The site considered here, on a syntaxin N-terminal domain-containing protein from Onchocercidae, posed a mixed chemical problem. Its largely helical surface set leucine and isoleucine side chains among glutamines and charged residues, so a binder had to cover nonpolar patches while accommodating polar groups that are costly to remove from water.

Target sequence: MQNLNLAQLQVYQQDILKADIAVKNHIEGIRQQNFMSQKEIAQCTRDIKEQMAKLAHLINALEKFANKISFRNDRIELLTQVKEHRNELEKNRQMLRQAIFEFLKVMEEQSRNYLLQGGDDSQDIEFRNRRRRAENLKTQTLKVFFKYFFVFLLSKL

Starting nanobody (VHH) sequence: EVQLLESGGGLVQAGDSLRLSCAASGRTFFVQNEGWFRQAPGKEREFVAAIRIGVGNTYYADSVKGRFTISRDNAKNTVYLQMNSLKPEDTAIYYCAASTSASPSSIRRPEDYKYWGQGTQVTVSS

Folding the sequences together gives this model.
Amino acid sequence: MQNLNLAQLQVYQQDILKADIAVKNHIEGIRQQNFMSQKEIAQCTRDIKEQMAKLAHLINALEKFANKISFRNDRIELLTQVKEHRNELEKNRQMLRQAIFEFLKVMEEQSRNYLLQGGDDSQDIEFRNRRRRAENLKTQTLKVFFKYFFVFLLSKL
Amino acid sequence: EVQLLESGGGLVQAGDSLRLSCAASGRTFFVQNEGWFRQAPGKEREFVAAIRIGVGNTYYADSVKGRFTISRDNAKNTVYLQMNSLKPEDTAIYYCAASTSASPSSIRRPEDYKYWGQGTQVTVSS
Repeated sequence: MQNLNLAQLQVYQQDILKADIAVKNHIEGIRQQNFMSQKEIAQCTRDIKEQMAKLAHLINALEKFANKISFRNDRIELLTQVKEHRNELEKNRQMLRQAIFEFLKVMEEQSRNYLLQGGDDSQDIEFRNRRRRAENLKTQTLKVFFKYFFVFLLSKL
Repeated sequence: EVQLLESGGGLVQAGDSLRLSCAASGRTFFVQNEGWFRQAPGKEREFVAAIRIGVGNTYYADSVKGRFTISRDNAKNTVYLQMNSLKPEDTAIYYCAASTSASPSSIRRPEDYKYWGQGTQVTVSS
């Protein structure tokens, strides 16, 4: 059991806060994008997941530091802050899930609009029926793809 | 176990500037947020400004944005509120407050602040 080292505590606290802010800013960057390719959103998601893993390591380091403190009141205060940081990290995970969900819905809509350009201006009823059936199949294919892409992006989160 | 002492209040004219100080003492190393709240006669205490210790992020009520600046001297454990372009509606008792919460959602809420000073009067005449 150790006495409280204030300099080391301040480094842990500052590093955690800086990392949390960086994660939040990166996630907000997704919400403000009008367009990203599939490769771009995948790389962005990987980068944010790496940032969150580093944040989790910093929080774990603060917990280890707190558990070595001999004075109970100081230890309890630091462990309370650890719990608050873990709650905030979980909020970051949910924010990422929501940002990705919203972005992929926009990507799906843009992809559907591109595939369905040209409209249905034929007077031939049979031609229009075949076109509508093809459009329905393309729409369902996009829906399935973006559903699996969402799961892929958020794997191991 | 944290004591907060405000200073710098007074009577000034509209358009004047004033700087409030809040000196913190005691077991301050757990403090994560420091802020200023104010209470005019007959009104509820309202948020003015706050600073997140360590990272230095600042937060302001809309009514004071661009006129007030919060800052912190880490060596002195002292938070400052620079109040420029003062208006009669800024007249209030100004309270310094401190919070140990690590959550960003608690920064603007007076109920989330554990420690409070006794307040300093700011009066802005026409």

Residues were numbered sequentially along each chain, without an antibody numbering scheme. All structures and outcomes below were computed predictions, and real binding may differ. Each step made substitutions in the parent sequence, meaning the best nanobody design up to that point.

## Step 1: F29L/F30K

In CDR1, F29 lay against target L4 and L6, while F30 contacted target D74, E77 and L78 and made a backbone hydrogen bond to Q81. F29L/F30K was disfavored by the calculation. The variant could not be placed reliably on the target. Loss of nonpolar surface was a possible cause, although neither substitution was tested alone.

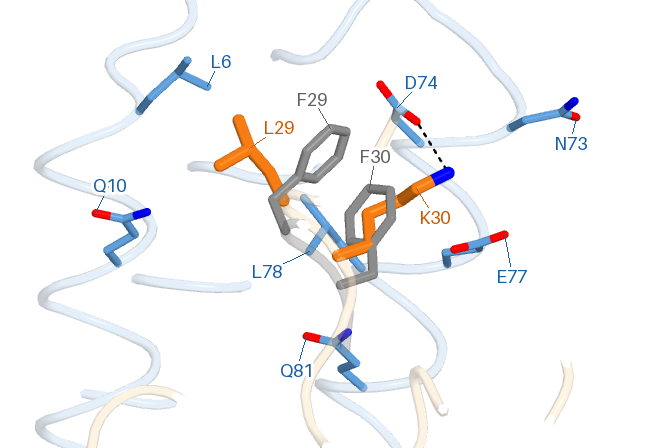
F29L/F30K near target L6, D74, E77, L78 and Q81, with old side chains in gray, new ones in orange and target residues in blue. These views use one predicted model apiece and draw its polar contacts as dashes; the text follows the consensus of the predictions, so the two can differ.

## Step 2: S101E

S101E replaced a CDR3 serine that only grazed target E84. The predicted effect was strongly negative. No dependable binding geometry emerged, plausibly because the new carboxylate repelled that of E84.

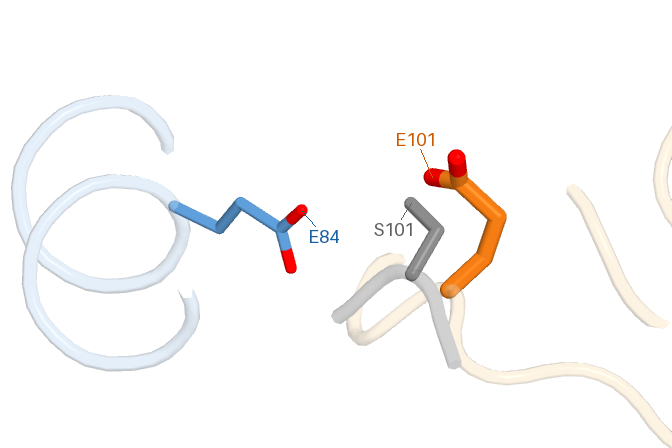
S101E beside target E84.

## Step 3: V55Q/A102H

V55 in CDR2 rested on target L17, K18 and I21, and A102 in CDR3 touched target H85 and made a backbone hydrogen bond to E84. The calculation disfavored V55Q/A102H and left the complex poorly defined. Either a polar amide on a nonpolar patch or a bulky ring close to the helix could have been responsible.

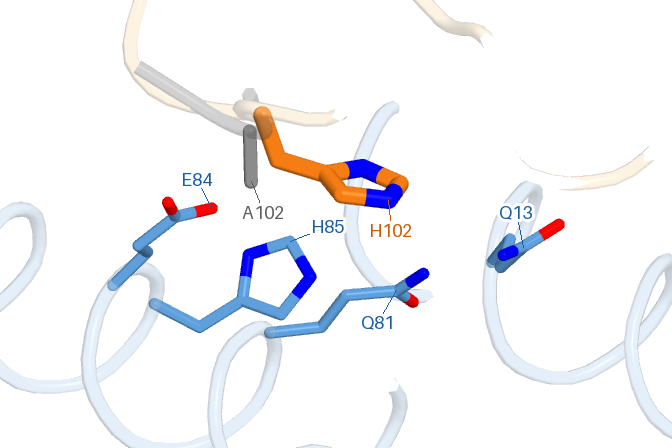
A102H among target Q13, Q81, E84 and H85.

## Step 4: V55W

V55W changed only the valine facing target L17, K18 and I21. Its predicted effect was negative, and the binder's placement became uncertain. The indole may have been too large, suggesting that hydrophobicity alone was insufficient here.

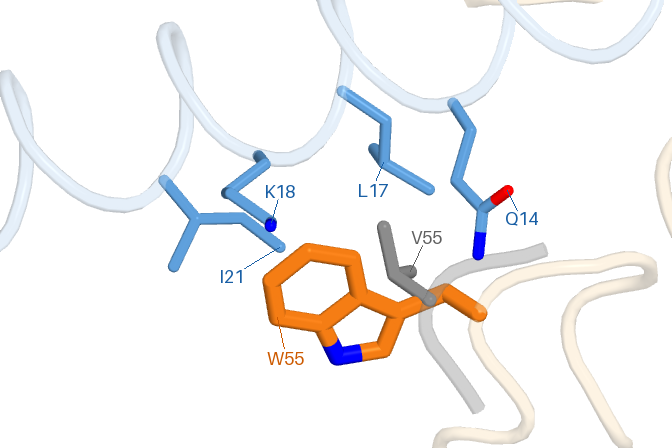
V55W near target Q14, L17, K18 and I21.

## Step 5: A102V

A102V enlarged the alanine adjoining target E84 and H85. It was favored by the calculation and entered the parent sequence. V102 kept the backbone hydrogen bond and fitted against target Q81, E84 and H85, probably filling space that alanine had left open. Elsewhere, binder R27 gained contact with target F71, and binder S103 formed a hydrogen bond to target E88.

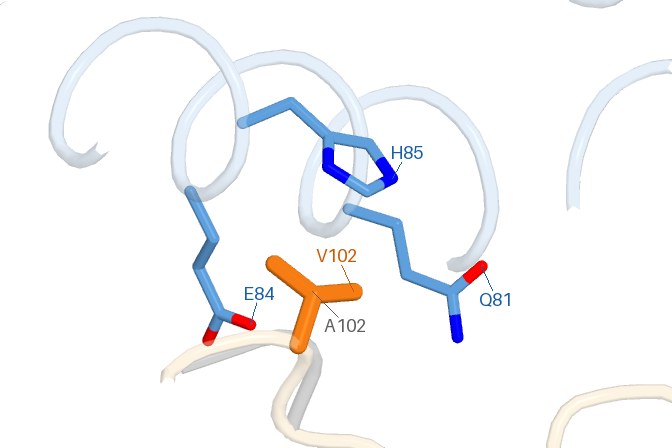
A102V with target Q81, E84 and H85.

## Step 6: N57P/S101I

N57 in CDR2 and S101 made only marginal contact with target I21 and E84, respectively. The predicted effect of N57P/S101I was roughly neutral, and the parent sequence was retained. P57 settled against I21, whereas I101 stayed peripheral. Binder Q32, R52 and V55 gained interactions with target Q81, L17 and K18, but the salt bridge from binder K114 to target E77 disappeared, perhaps cancelling those gains.

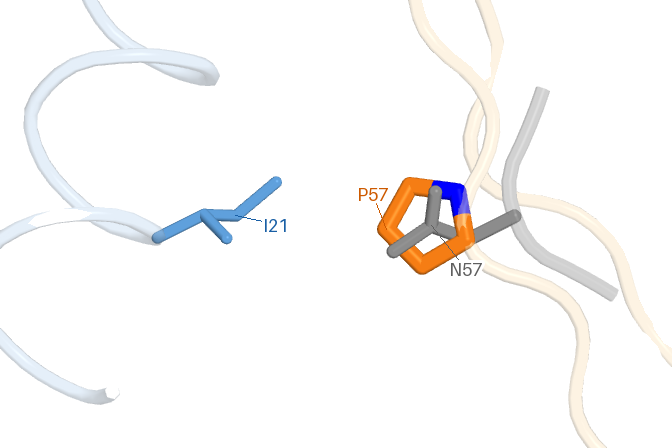
N57P beside target I21.

## Step 7: F30L/N57I

F30L/N57I altered the phenylalanine on target D74, E77 and L78 and the asparagine at the edge of target I21. The predicted effect was positive, and both substitutions were carried forward. L30 preserved the phenylalanine's contacts, including the backbone bond to target Q81, and I57 now leaned on I21. That nonpolar pairing was a plausible source of the gain, but a better fit of leucine could also have contributed.

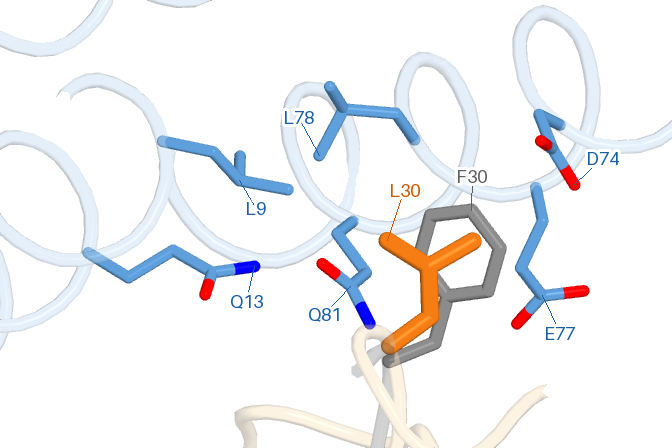
F30L among target D74, E77, L78 and Q81.

## Step 8: L30R/K114R

L30 sat against target D74, E77 and L78, and K114 in CDR3 formed a salt bridge with E77. L30R/K114R was disfavored by the calculation. R30 paired with E77 but gave up the other contacts, and R114 had no stable partner. Binder F29 and P104 found new contacts, while binder Q32 and T100 lost theirs with target Q81 and E77. The new salt bridge apparently did not repay this rearrangement.

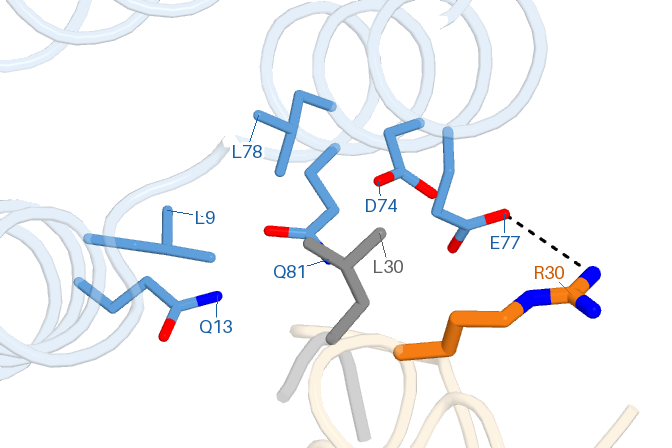
L30R near target D74, E77, L78 and Q81.

## Step 9: F29T/L30R

F29T/L30R replaced the ring covering target L4, L6 and D74 together with the leucine on target D74, E77 and L78. The calculation strongly disfavored the pair and yielded no trustworthy arrangement of the complex. Making both positions polar probably removed a hydrophobic anchor in CDR1.

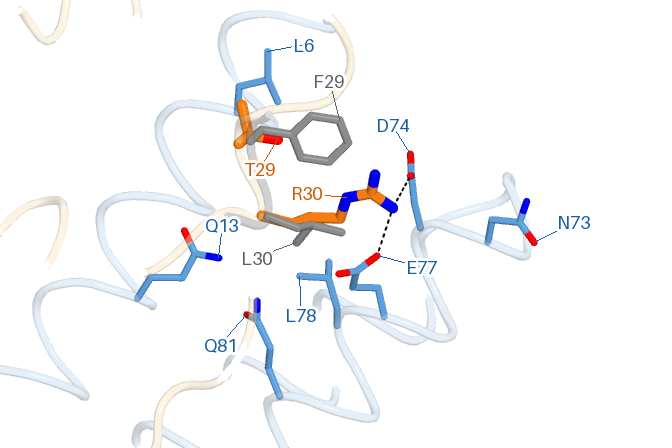
F29T/L30R near target L6, D74, E77 and L78.

## Step 10: V102E

V102E introduced an acid where valine had met target Q81, E84 and H85. A large negative effect was predicted. E102 retained the backbone bond and its contacts with Q81 and H85 but no longer nestled against E84, and binder S103 lost its bond to target E88. Repulsion from these target glutamates was the likely cause.

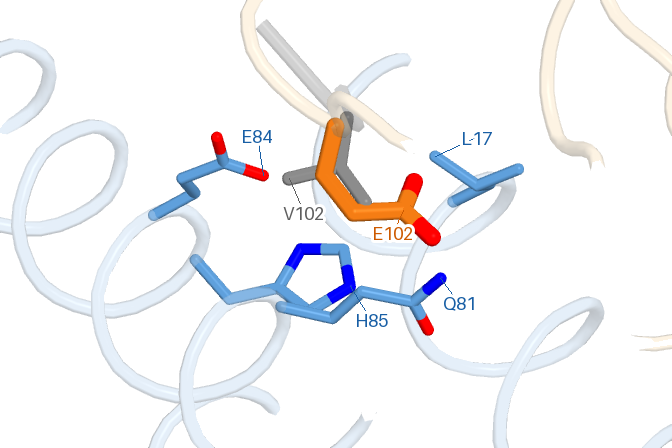
V102E with target L17, Q81, E84 and H85.

## Step 11: L30V/P104S

L30V/P104S shortened the leucine spanning target D74, E77 and L78 and removed a CDR3 proline resting on target E88. The predicted effect was negative. V30 reached only E77, and S104 made no lasting contact. As in step 8, binder F29 picked up target E77 and L78 while binder Q32 and T100 lost contacts; a new backbone bond also joined binder G54 to target Q14. The shorter reach of valine, the loss of the rigid proline, or both may have mattered.

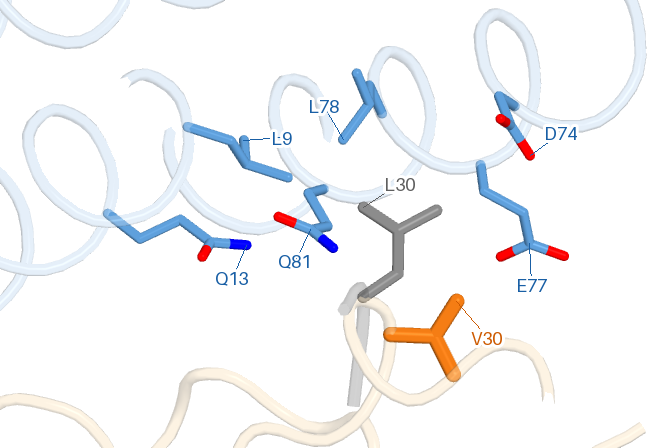
L30V near target D74, E77, L78 and Q81.

## Step 12: V55P/S103T

In the parent sequence, V55 contacted target L17 and I21, and S103 was hydrogen-bonded to target E88. The calculation disfavored V55P/S103T. P55 kept only L17, and T103 merely brushed target E84, E88 and K91. Each position gave up an interaction, so either could have explained the result.

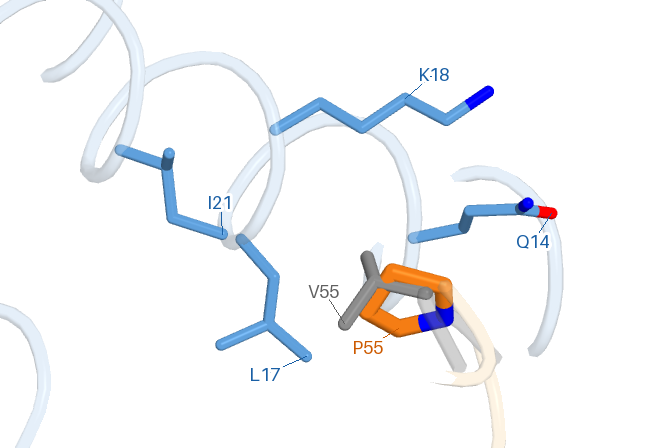
V55P facing target Q14, L17, K18 and I21.

## Step 13: V55I/S101E

V55I/S101E extended the valine on target L17 and I21 and changed the serine bordering target E84. This combination had a negative predicted effect. I55 contacted target Q14, L17 and K18, but neither it nor binder I57 held I21, and binder Q32 and T100 also lost packing. E101 lay close to E84, supporting the repulsion inferred in step 2, although V55I may have shared the cost.

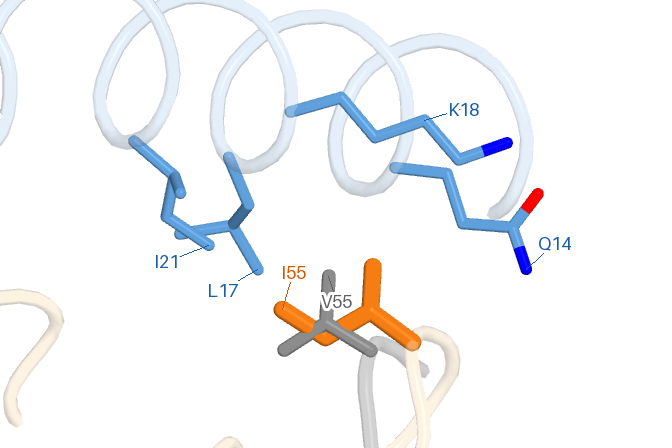
V55I facing target Q14, L17, K18 and I21.

## Step 14: S105Q/K114Y

In CDR3, S105 lightly touched target K91, and K114 paired with target E77. S105Q/K114Y was disfavored by the calculation. Q105 gained a hydrogen bond to K91, but Y114 had no persistent contact, and binder Q32 lost its packing with target Q81. The lost salt bridge probably outweighed the new bond.

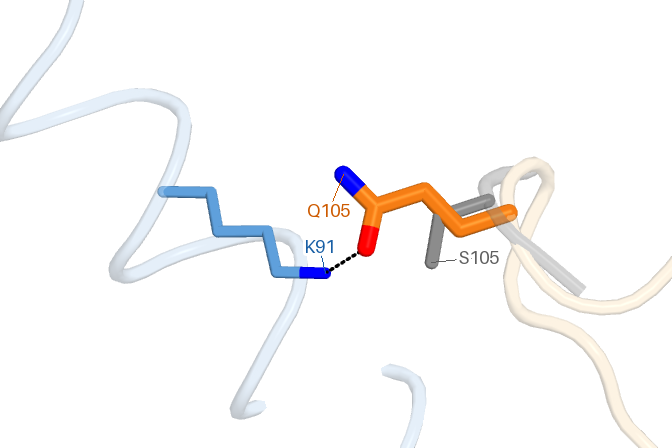
S105Q beside target K91.

## Step 15: V102T

V102T exchanged a methyl group for a hydroxyl in the valine on target Q81, E84 and H85. The calculation was essentially indifferent, so valine stayed. T102 added a hydrogen bond to E84 in place of packing against it, and the bond from binder S103 to target E88 was lost. V102E had suffered the same losses, which suggested that its penalty came from charge or size.

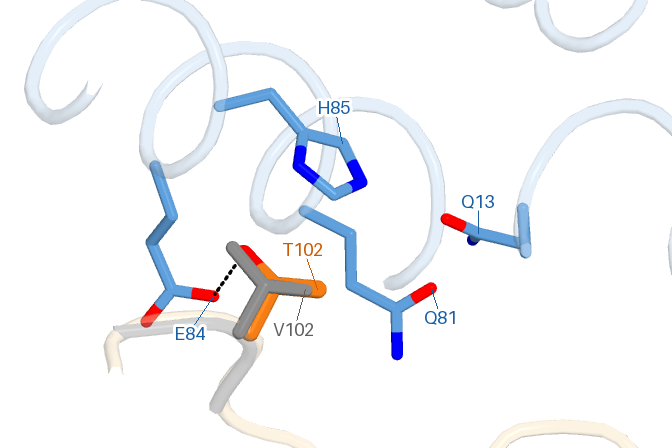
V102T among target Q13, Q81, E84 and H85.

## Step 16: G54N/S103R

G54 in CDR2 scarcely reached target Q14, while S103 was hydrogen-bonded to target E88. G54N/S103R was favored by the calculation, and both substitutions were kept. N54 lay against Q14, and R103 switched to target E84, running alongside it and forming a salt bridge. Added contact and complementary charge were both plausible contributors, but their effects were not separated.

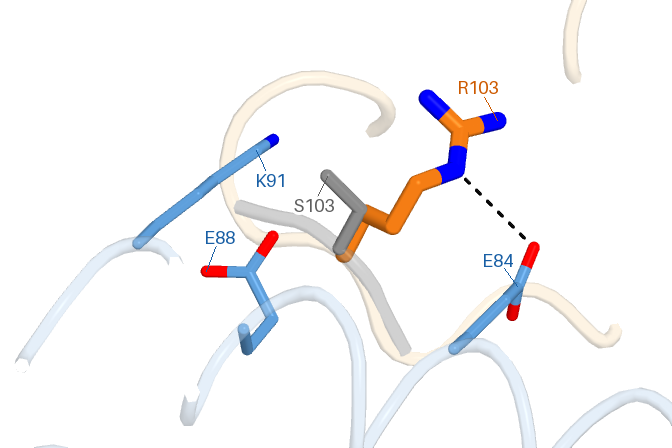
S103R near target E84, E88 and K91.

## Final design and predicted preferences

The best design carried F30L/G54N/N57I/A102V/S103R. It was strongly favored over the starting nanobody, and its interface was predicted with confidence.

Final sequence: EVQLLESGGGLVQAGDSLRLSCAASGRTFLVQNEGWFRQAPGKEREFVAAIRINVGITYYADSVKGRFTISRDNAKNTVYLQMNSLKPEDTAIYYCAASTSVRPSSIRRPEDYKYWGQGTQVTVSS

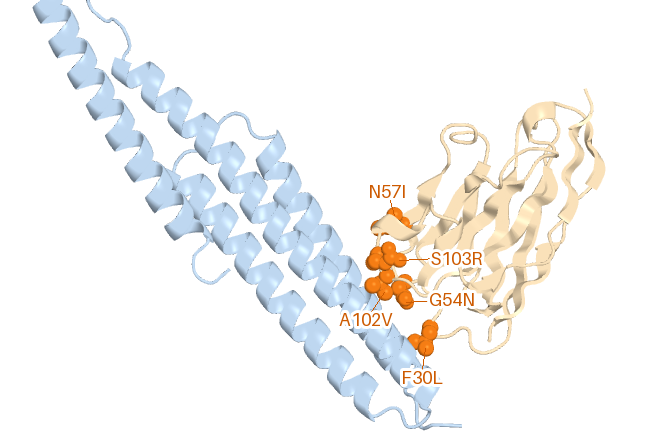
The final complex, with the target in pale blue, the binder in pale orange and side chains that differ from the start as orange spheres.

The predictions favored a hydrophobic pair in CDR1, with F29 on target L4 and L6 and L30 reaching L78, flanked by binder R27 paired with target D74. In CDR2, they favored moderate aliphatic side chains, V55 and I57, toward target L17 and I21, with N54 beside target Q14.

Along the acidic helix, the preferred design used Q32 against target Q81, T100 bonded to target E77 and P104 on target E88. Binder position 102 suited a small branched residue, valine or threonine, and binder R103 and K114 supplied positive charges opposite target E84 and E77.

The clearest features to avoid were glutamate at binder position 101 or 102 and tryptophan at 55, each tested alone. Paired substitutions also argued against a charged or shorter residue at 30 and against replacing F29 or K114. Positive charge appeared useful where it supplemented the predicted nonpolar packing, but not where it displaced it.